# Fitting a minibinder to a DUF6922 domain

The binding site on this DUF6922 domain-containing protein from Bacillota posed a mixed chemical problem. Aromatic and aliphatic side chains lay beside charged ones, so a binder had to cover greasy surface while accommodating groups that prefer water or an opposite charge.

Target sequence: MKKTIPERFKIYFWDVNIDEIDLEKHKRFVIERILNYGDHQALFWLKENYDETMIKEAVKKSRNLTRKTARFWQAYFNLSEEEMRCFTKF

Starting minibinder, 91 residues: QSLLEEVEELKSSENYRRYALFYLFVKEAIEKAQRYAREKGSEEDKRALKAFIRRIIRAIRAYKEKDSSIDLRIYRAYISLLEEALERLDQ

Predicted structure:
């Protein structure tokens, strides 16, 4: 059974057809987008659908987090800058 | 006035979307602290909850350092709620 992005969060995925998003295959994209732009309801949904390990991995591997979002999660997970792609030069 | 009532008033008084991460984690921390007190949790549960709250404080502080337009009154209010929760856990 296929899970999709709830219609109420469509605004955060303005550049794609949300019916084509697979929550498992595209999890880093979904996590990144909601971490950067989501409201309280979207962030709550994110935590209900992805455990902290998945969120932590997305935080480490993303190059697209905003600076303030990146620093929040860096401190929350106690990550070094070297562990996060958004702070590396490449 | 309870800590949960204070966090809800703070959320409703400002642009809650801008502070969504603060609200989400502060509310969760306060709910867990009230449950711990009500149910007389173990010392291990208290230690874990305090560590969780301190992690949130670090995260909010780090966010604030990179958000030049943050409302310092709102920032301080969320931090104060977390510090109050920590203090009550030691009682």
């Amino acid at each position: 059974m296929k899970k999709t992005i709830p219609e109420r969060f469509k605004i955060y995925f303005w550049d794609v057809n949300i019916d084509e998003i697979d929550l498992e295959k595209h999890k880093r994209f979904v996590i990144e987008r909601i971490l950067n732009y989501g409201d309280h309801q979207a962030l709550f949904w994110l935590k209900e659908n992805y455990d902290e390990t998945m969120i932590k991995e997305a935080v480490k591997k993303s190059r697209n987090l905003t600076r303030k979002t990146a620093r929040f999660w860096q401190a929350y997970f106690n990550l070094s800058e070297e562990e996060m792609r958004c702070f590396t030069k490449f | 006035q309870s800590l949960l009532e204070e966090v809800e008033e703070l959320k409703s008084s400002e642009n809650y979307r801008r502070y969504a991460l603060f609200y989400l984690f502060v509310k969760e921390a306060i709910e867990k602290a009230q449950r711990y007190a009500r149910e007389k949790g173990s010392e291990e549960d208290k230690r874990a909850l305090k560590a969780f709250i301190r992690r949130i404080i670090r995260a909010i502080r780090a966010y604030k350092e990179k958000d030049s337009s943050i409302d310092l009154r709102i920032y301080r209010a969320y931090i104060s709620l977390l510090e109050e929760a920590l203090e009550r856990l030691d009682q």

All structures and outcomes described here were computed, and none was measured.

At the start, the binder's helix 2 lay across the target's H40, L43, F44, F72 and W73. Helix 3 ran from the target's Y76 past F72 to the positively charged K68 and R71. Each round made one or more replacements in the running best and was judged against it.

## Round 1: R17Y

When R17Y was applied, contact with the target was predicted to weaken greatly. The binder's R17, in the loop before helix 2, had rested against the target's D39, and the tyrosine variant could not be placed reliably. A flexible, positive side chain may suit that acidic neighbor better than a neutral ring. The starting design stayed.

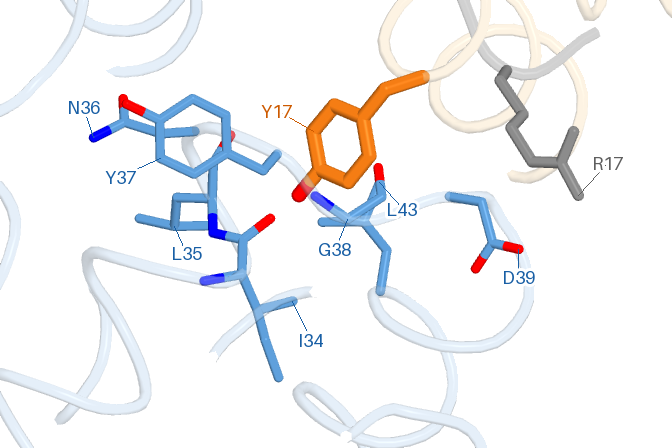
R17Y laid onto the earlier pose near the target's D39 and L43, with the old side chain gray, the new one orange and target residues blue. In every panel, a dashed line is a polar contact in that particular model; the description keeps to bonds found in a majority of the models.

## Round 2: K66Q

Once the binder acquired K66Q, the complex was expected to be more stable. On helix 3, the lysine had touched the target's K68 and R71, bringing its positive charge close to that of R71. Glutamine kept both contacts and added a hydrogen bond to the target's R67. Relief of repulsion probably helped, and this became the running best.

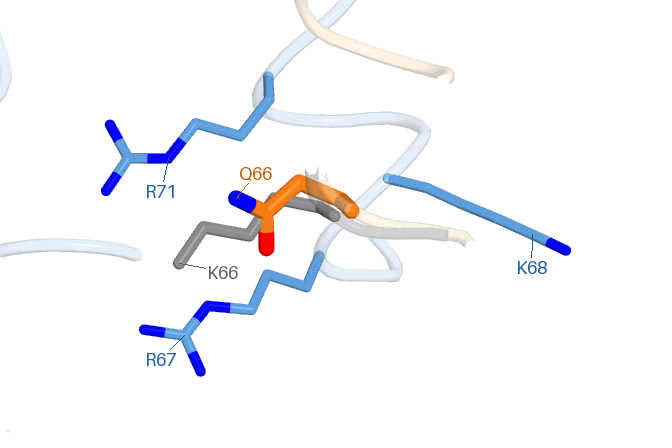
K66Q beside the target's R67, K68 and R71.

## Round 3: Y63M

Y63M impaired predicted binding. Both side chains reached from helix 3 to the target's K68 and F72, but a flat ring may fit there better than flexible methionine. Elsewhere, the binder's Q66 gained a hydrogen bond to the target's R71, while its K11 lost one to the target's H40. Tyrosine was retained.

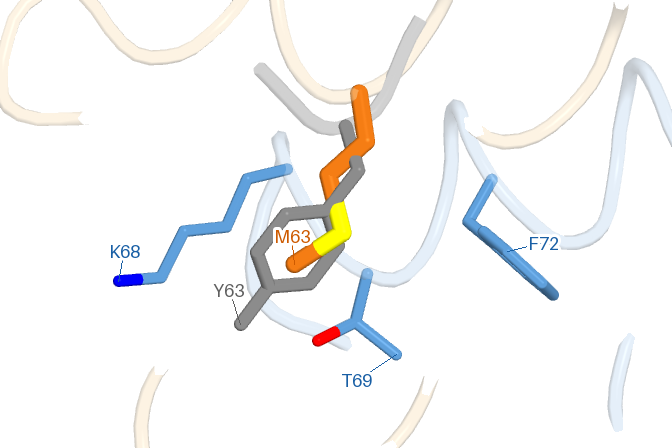
Y63M with the target's K68, T69 and F72.

## Round 4: L21V, A59V and Y63R

With L21V, A59V and Y63R, modelled affinity fell sharply. All three original residues had touched the target's F72, and the variant had no dependable docked structure. Reshaping so much around one ring, while adding positive charge near the target's K68, may have spoiled the fit. No single replacement could be blamed, and all were dropped.

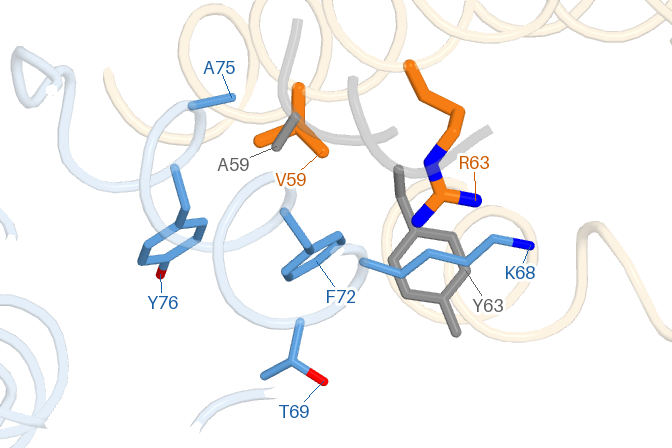
A59V and Y63R near the target's K68, F72 and Y76.

## Round 5: Y16L, F25I and E28K

As a result of Y16L, F25I and E28K, computed affinity decreased steeply. The binder's loop position 16 lost its hold on the target's H40. On helix 2, isoleucine 25 kept the target's F72 and Y76 but no longer reached K47 or W73. The binder's E28 had formed a salt bridge with the target's K47; lysine put a like charge there, although it paired with the target's E52. Any of these could have contributed, and none was kept.

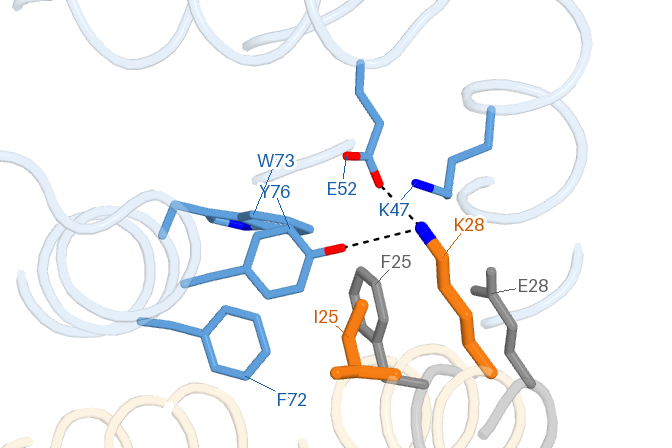
F25I and E28K among the target's K47, E52, F72, W73 and Y76.

## Round 6: I60Y

Applying I60Y was predicted to weaken the association severely. On helix 3, isoleucine had only grazed the target's F72, whereas tyrosine pressed against it. A hydrogen bond to the target's H40 also passed from the binder's K11 to its Y16. These contacts did not explain so large a loss. Isoleucine stayed.

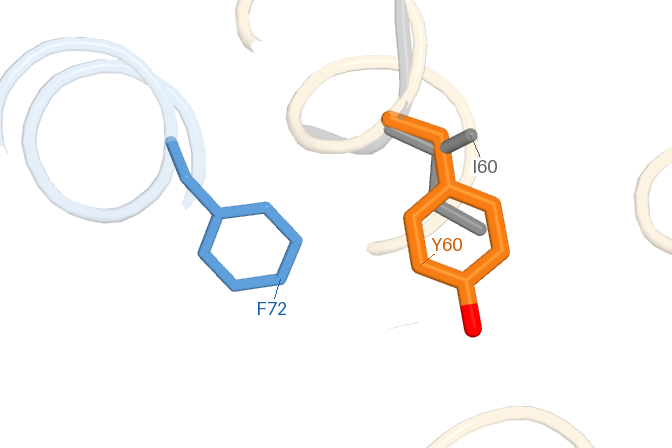
I60Y next to the target's F72.

## Round 7: I56D

With the binder carrying I56D, the modelled complex was less stable. Both residues merely brushed the target's Y76, but the binder's F52, a turn away on helix 3, lost its contact with that ring. A carboxylate may have been unwelcome among these largely nonpolar neighbors, and it was discarded.

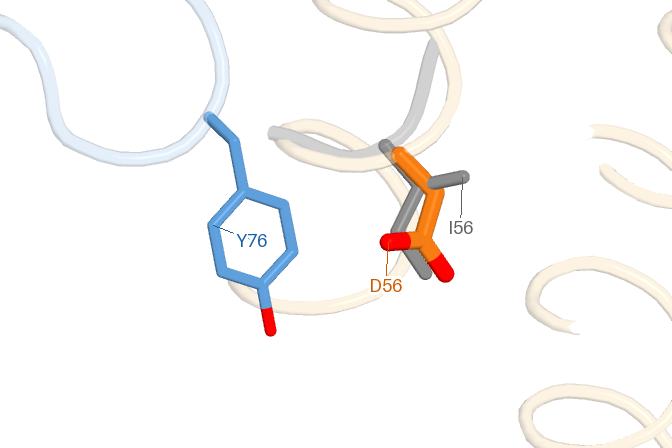
I56D near the target's Y76.

## Round 8: A59L

A59L was predicted to impair binding badly. This helix 3 alanine had nestled against the target's F72 and Y76, and with leucine no convincing arrangement of the complex emerged. There was probably too little room for a larger side chain, so alanine remained.

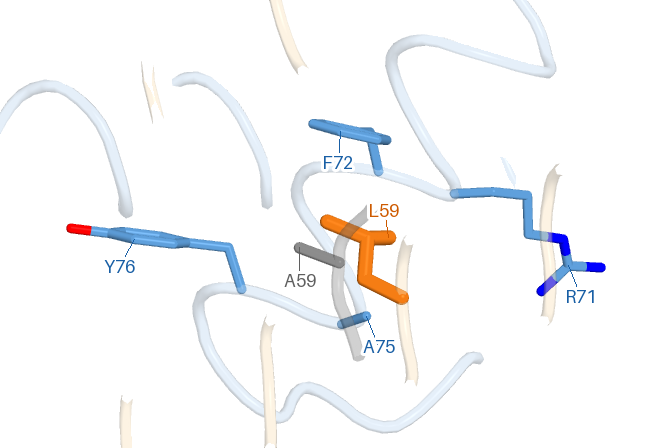
A59L facing the target's R71, F72, A75 and Y76.

## Round 9: L24V

With L24V, predicted affinity rose. On helix 2, valine preserved leucine's contacts with the target's L43, F44 and K47 and added H40. The binder's Y23 now met the target's F44, though its K11 lost the hydrogen bond to H40. The shorter side chain may have let the helix settle more snugly. L24V joined K66Q in the running best.

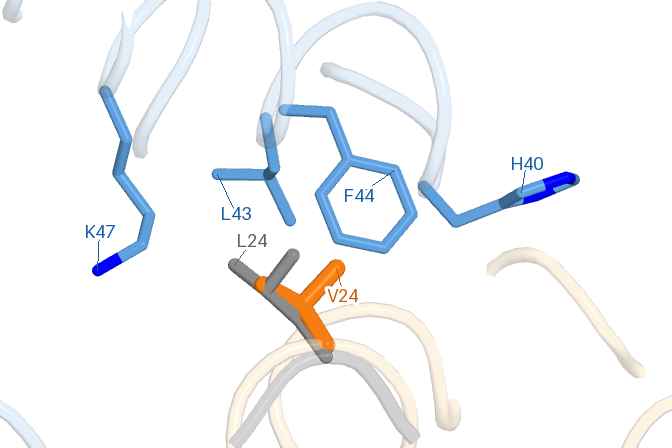
L24V with the target's H40, L43, F44 and K47.

## Round 10: L21I, V24T and Y63R

Following L21I, V24T and Y63R, computed affinity decreased. Binder positions 21 and 63 kept their partners, but threonine 24 held only the target's L43. The binder's Y23 and A62 also let go of the target's F44 and R71, respectively. A hydroxyl in a greasy patch, or arginine beside the target's K68, could have been costly, but the effects were not separated. The running best was unchanged.

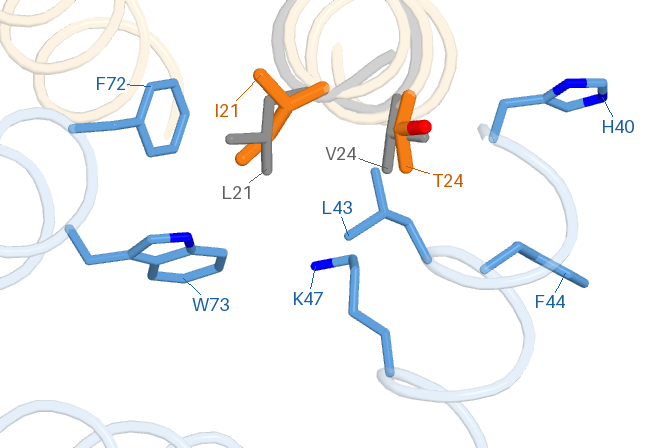
L21I and V24T near the target's H40, L43, F44, F72 and W73.

## Round 11: L21D, F25M and A59G

When L21D, F25M and A59G were applied, the interaction was expected to weaken greatly. The binder's L21, on helix 2, had lain against the target's L43, F72 and W73, while aspartate scarcely reached L43. Methionine 25 gained the target's K47 but lost F72, and glycine 59 made only glancing contacts. The binder's R55 also lost its salt bridge and hydrogen bond to the target. Thinner hydrophobic packing was a plausible cause, and the set was dropped.

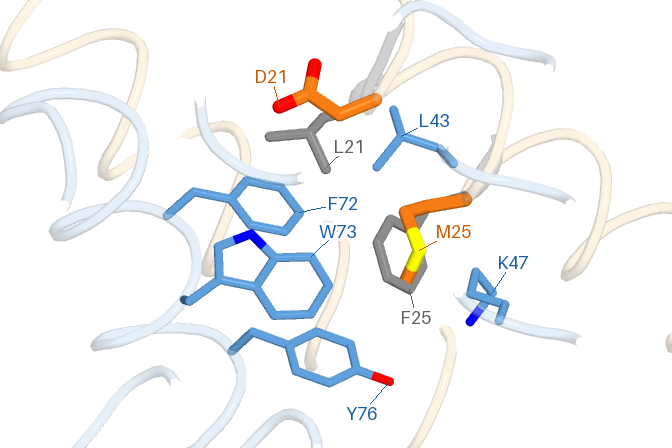
F25M and L21D among the target's L43, K47, F72, W73 and Y76.

## Round 12: F25M, Y63F and Q66E

Once the binder acquired F25M, Y63F and Q66E, the complex was predicted to be more stable. Glutamate 66 formed salt bridges with the target's R67 and R71, which neutral glutamine could not. Methionine 25 kept the target's F72, W73 and Y76 and added K47, while phenylalanine 63 preserved tyrosine's contacts. The binder's F22 and I56 settled against the target's F72 and Y76, respectively, although its R55 again lost its polar links.

Charge pairing was an attractive explanation, but no replacement was tested alone. All three entered the running best.

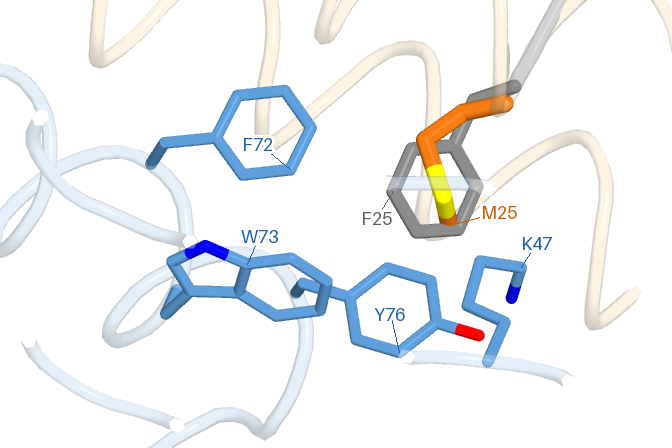
F25M with the target's K47, F72, W73 and Y76.

## Round 13: L21S

L21S made little difference to predicted binding. Serine kept the target's F72 but gave up L43 and W73, and the binder's D67 lost its salt bridge to the target's K68. The contacts did not reveal why these losses were tolerated. Leucine was retained.

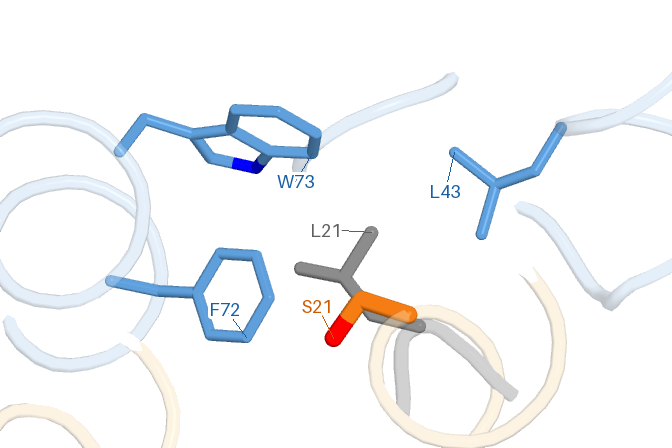
L21S beside the target's L43, F72 and W73.

## Round 14: K11L, R18E and K27Y

With K11L, R18E and K27Y, modelled affinity fell a long way. Locally, each looked helpful: leucine on helix 1 met the target's H40, tyrosine on helix 2 met its F44, and R18E, also on helix 2, removed a like charge near its K68. However, the binder's M25 lost the target's K47 and W73, its R55 left the target's Y76, and its E28 approached the target's acidic E52. The interface may have shifted unfavorably, and none of the three was kept.

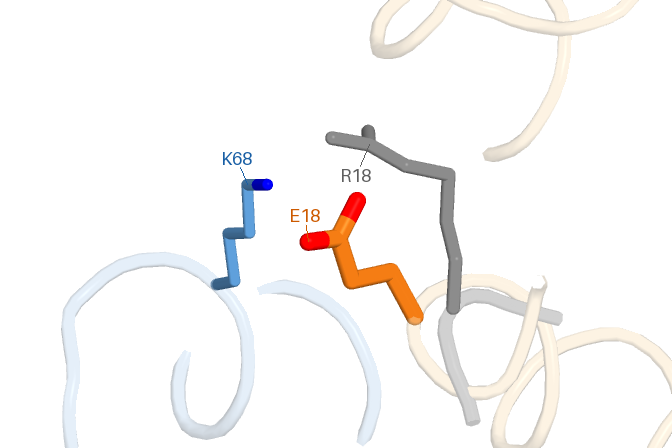
R18E near the target's K68.

## Round 15: Q1P

After Q1P, computed affinity held roughly level. Neither residue at the binder's N terminus made lasting contact with the target, which probably explained the indifference. Glutamine stayed.

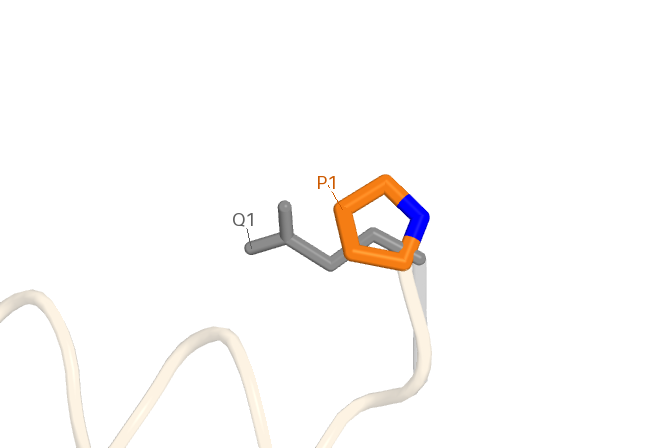
Q1P, with no target residue close enough to draw.

## Round 16: F52V

When F52V was applied, binding was expected to persist about unchanged. On helix 3, phenylalanine had leaned on the target's Y76, which valine hardly reached. Other binder residues around that ring may have made the contact dispensable. The replacement was not carried forward.

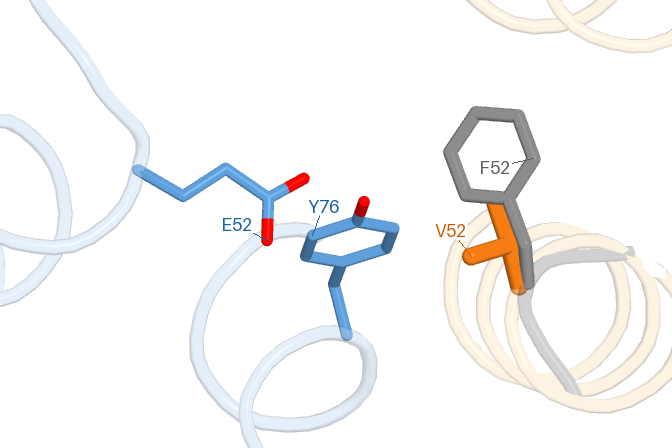
The binder's F52V near the target's E52 and Y76.

## The final design

The best design overall came from round 12. It differed from the start by L24V, F25M, Y63F and K66E, and was predicted to bind far better.

Final sequence: QSLLEEVEELKSSENYRRYALFYVMVKEAIEKAQRYAREKGSEEDKRALKAFIRRIIRAIRAFKEEDSSIDLRIYRAYISLLEEALERLDQ

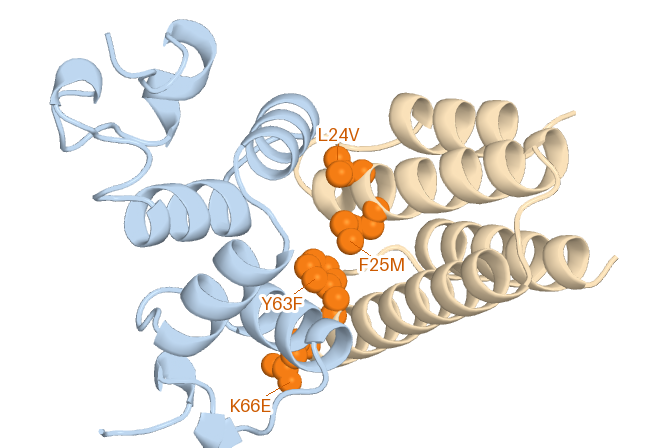
The whole final complex, with the target pale blue, the binder pale orange and side chains that differ from the start as orange spheres.

## What this target wants

The predictions favored close nonpolar packing over the target's L43, F44, F72, W73 and Y76, carried largely by binder positions 24, 25, 59 and 63. Valine beat leucine at 24, and little alanine suited 59. Position 25 accommodated phenylalanine or, alongside other replacements, methionine, while 63 did best with an aromatic ring. Positions 21 and 52 touched the same surface but tolerated serine and valine, respectively.

At the rim, the predictions favored a neutral or acidic residue at binder position 66, facing the target's R67 and R71. The best design also kept R17 against the target's D39, and paired its E28 and D67 with the target's K47 and K68.

They argued against positive charge at binder position 66, added bulk at 59 or 60, aspartate at 56 and tyrosine at 17. Fit and matching charge appeared to matter more than simply adding contacts.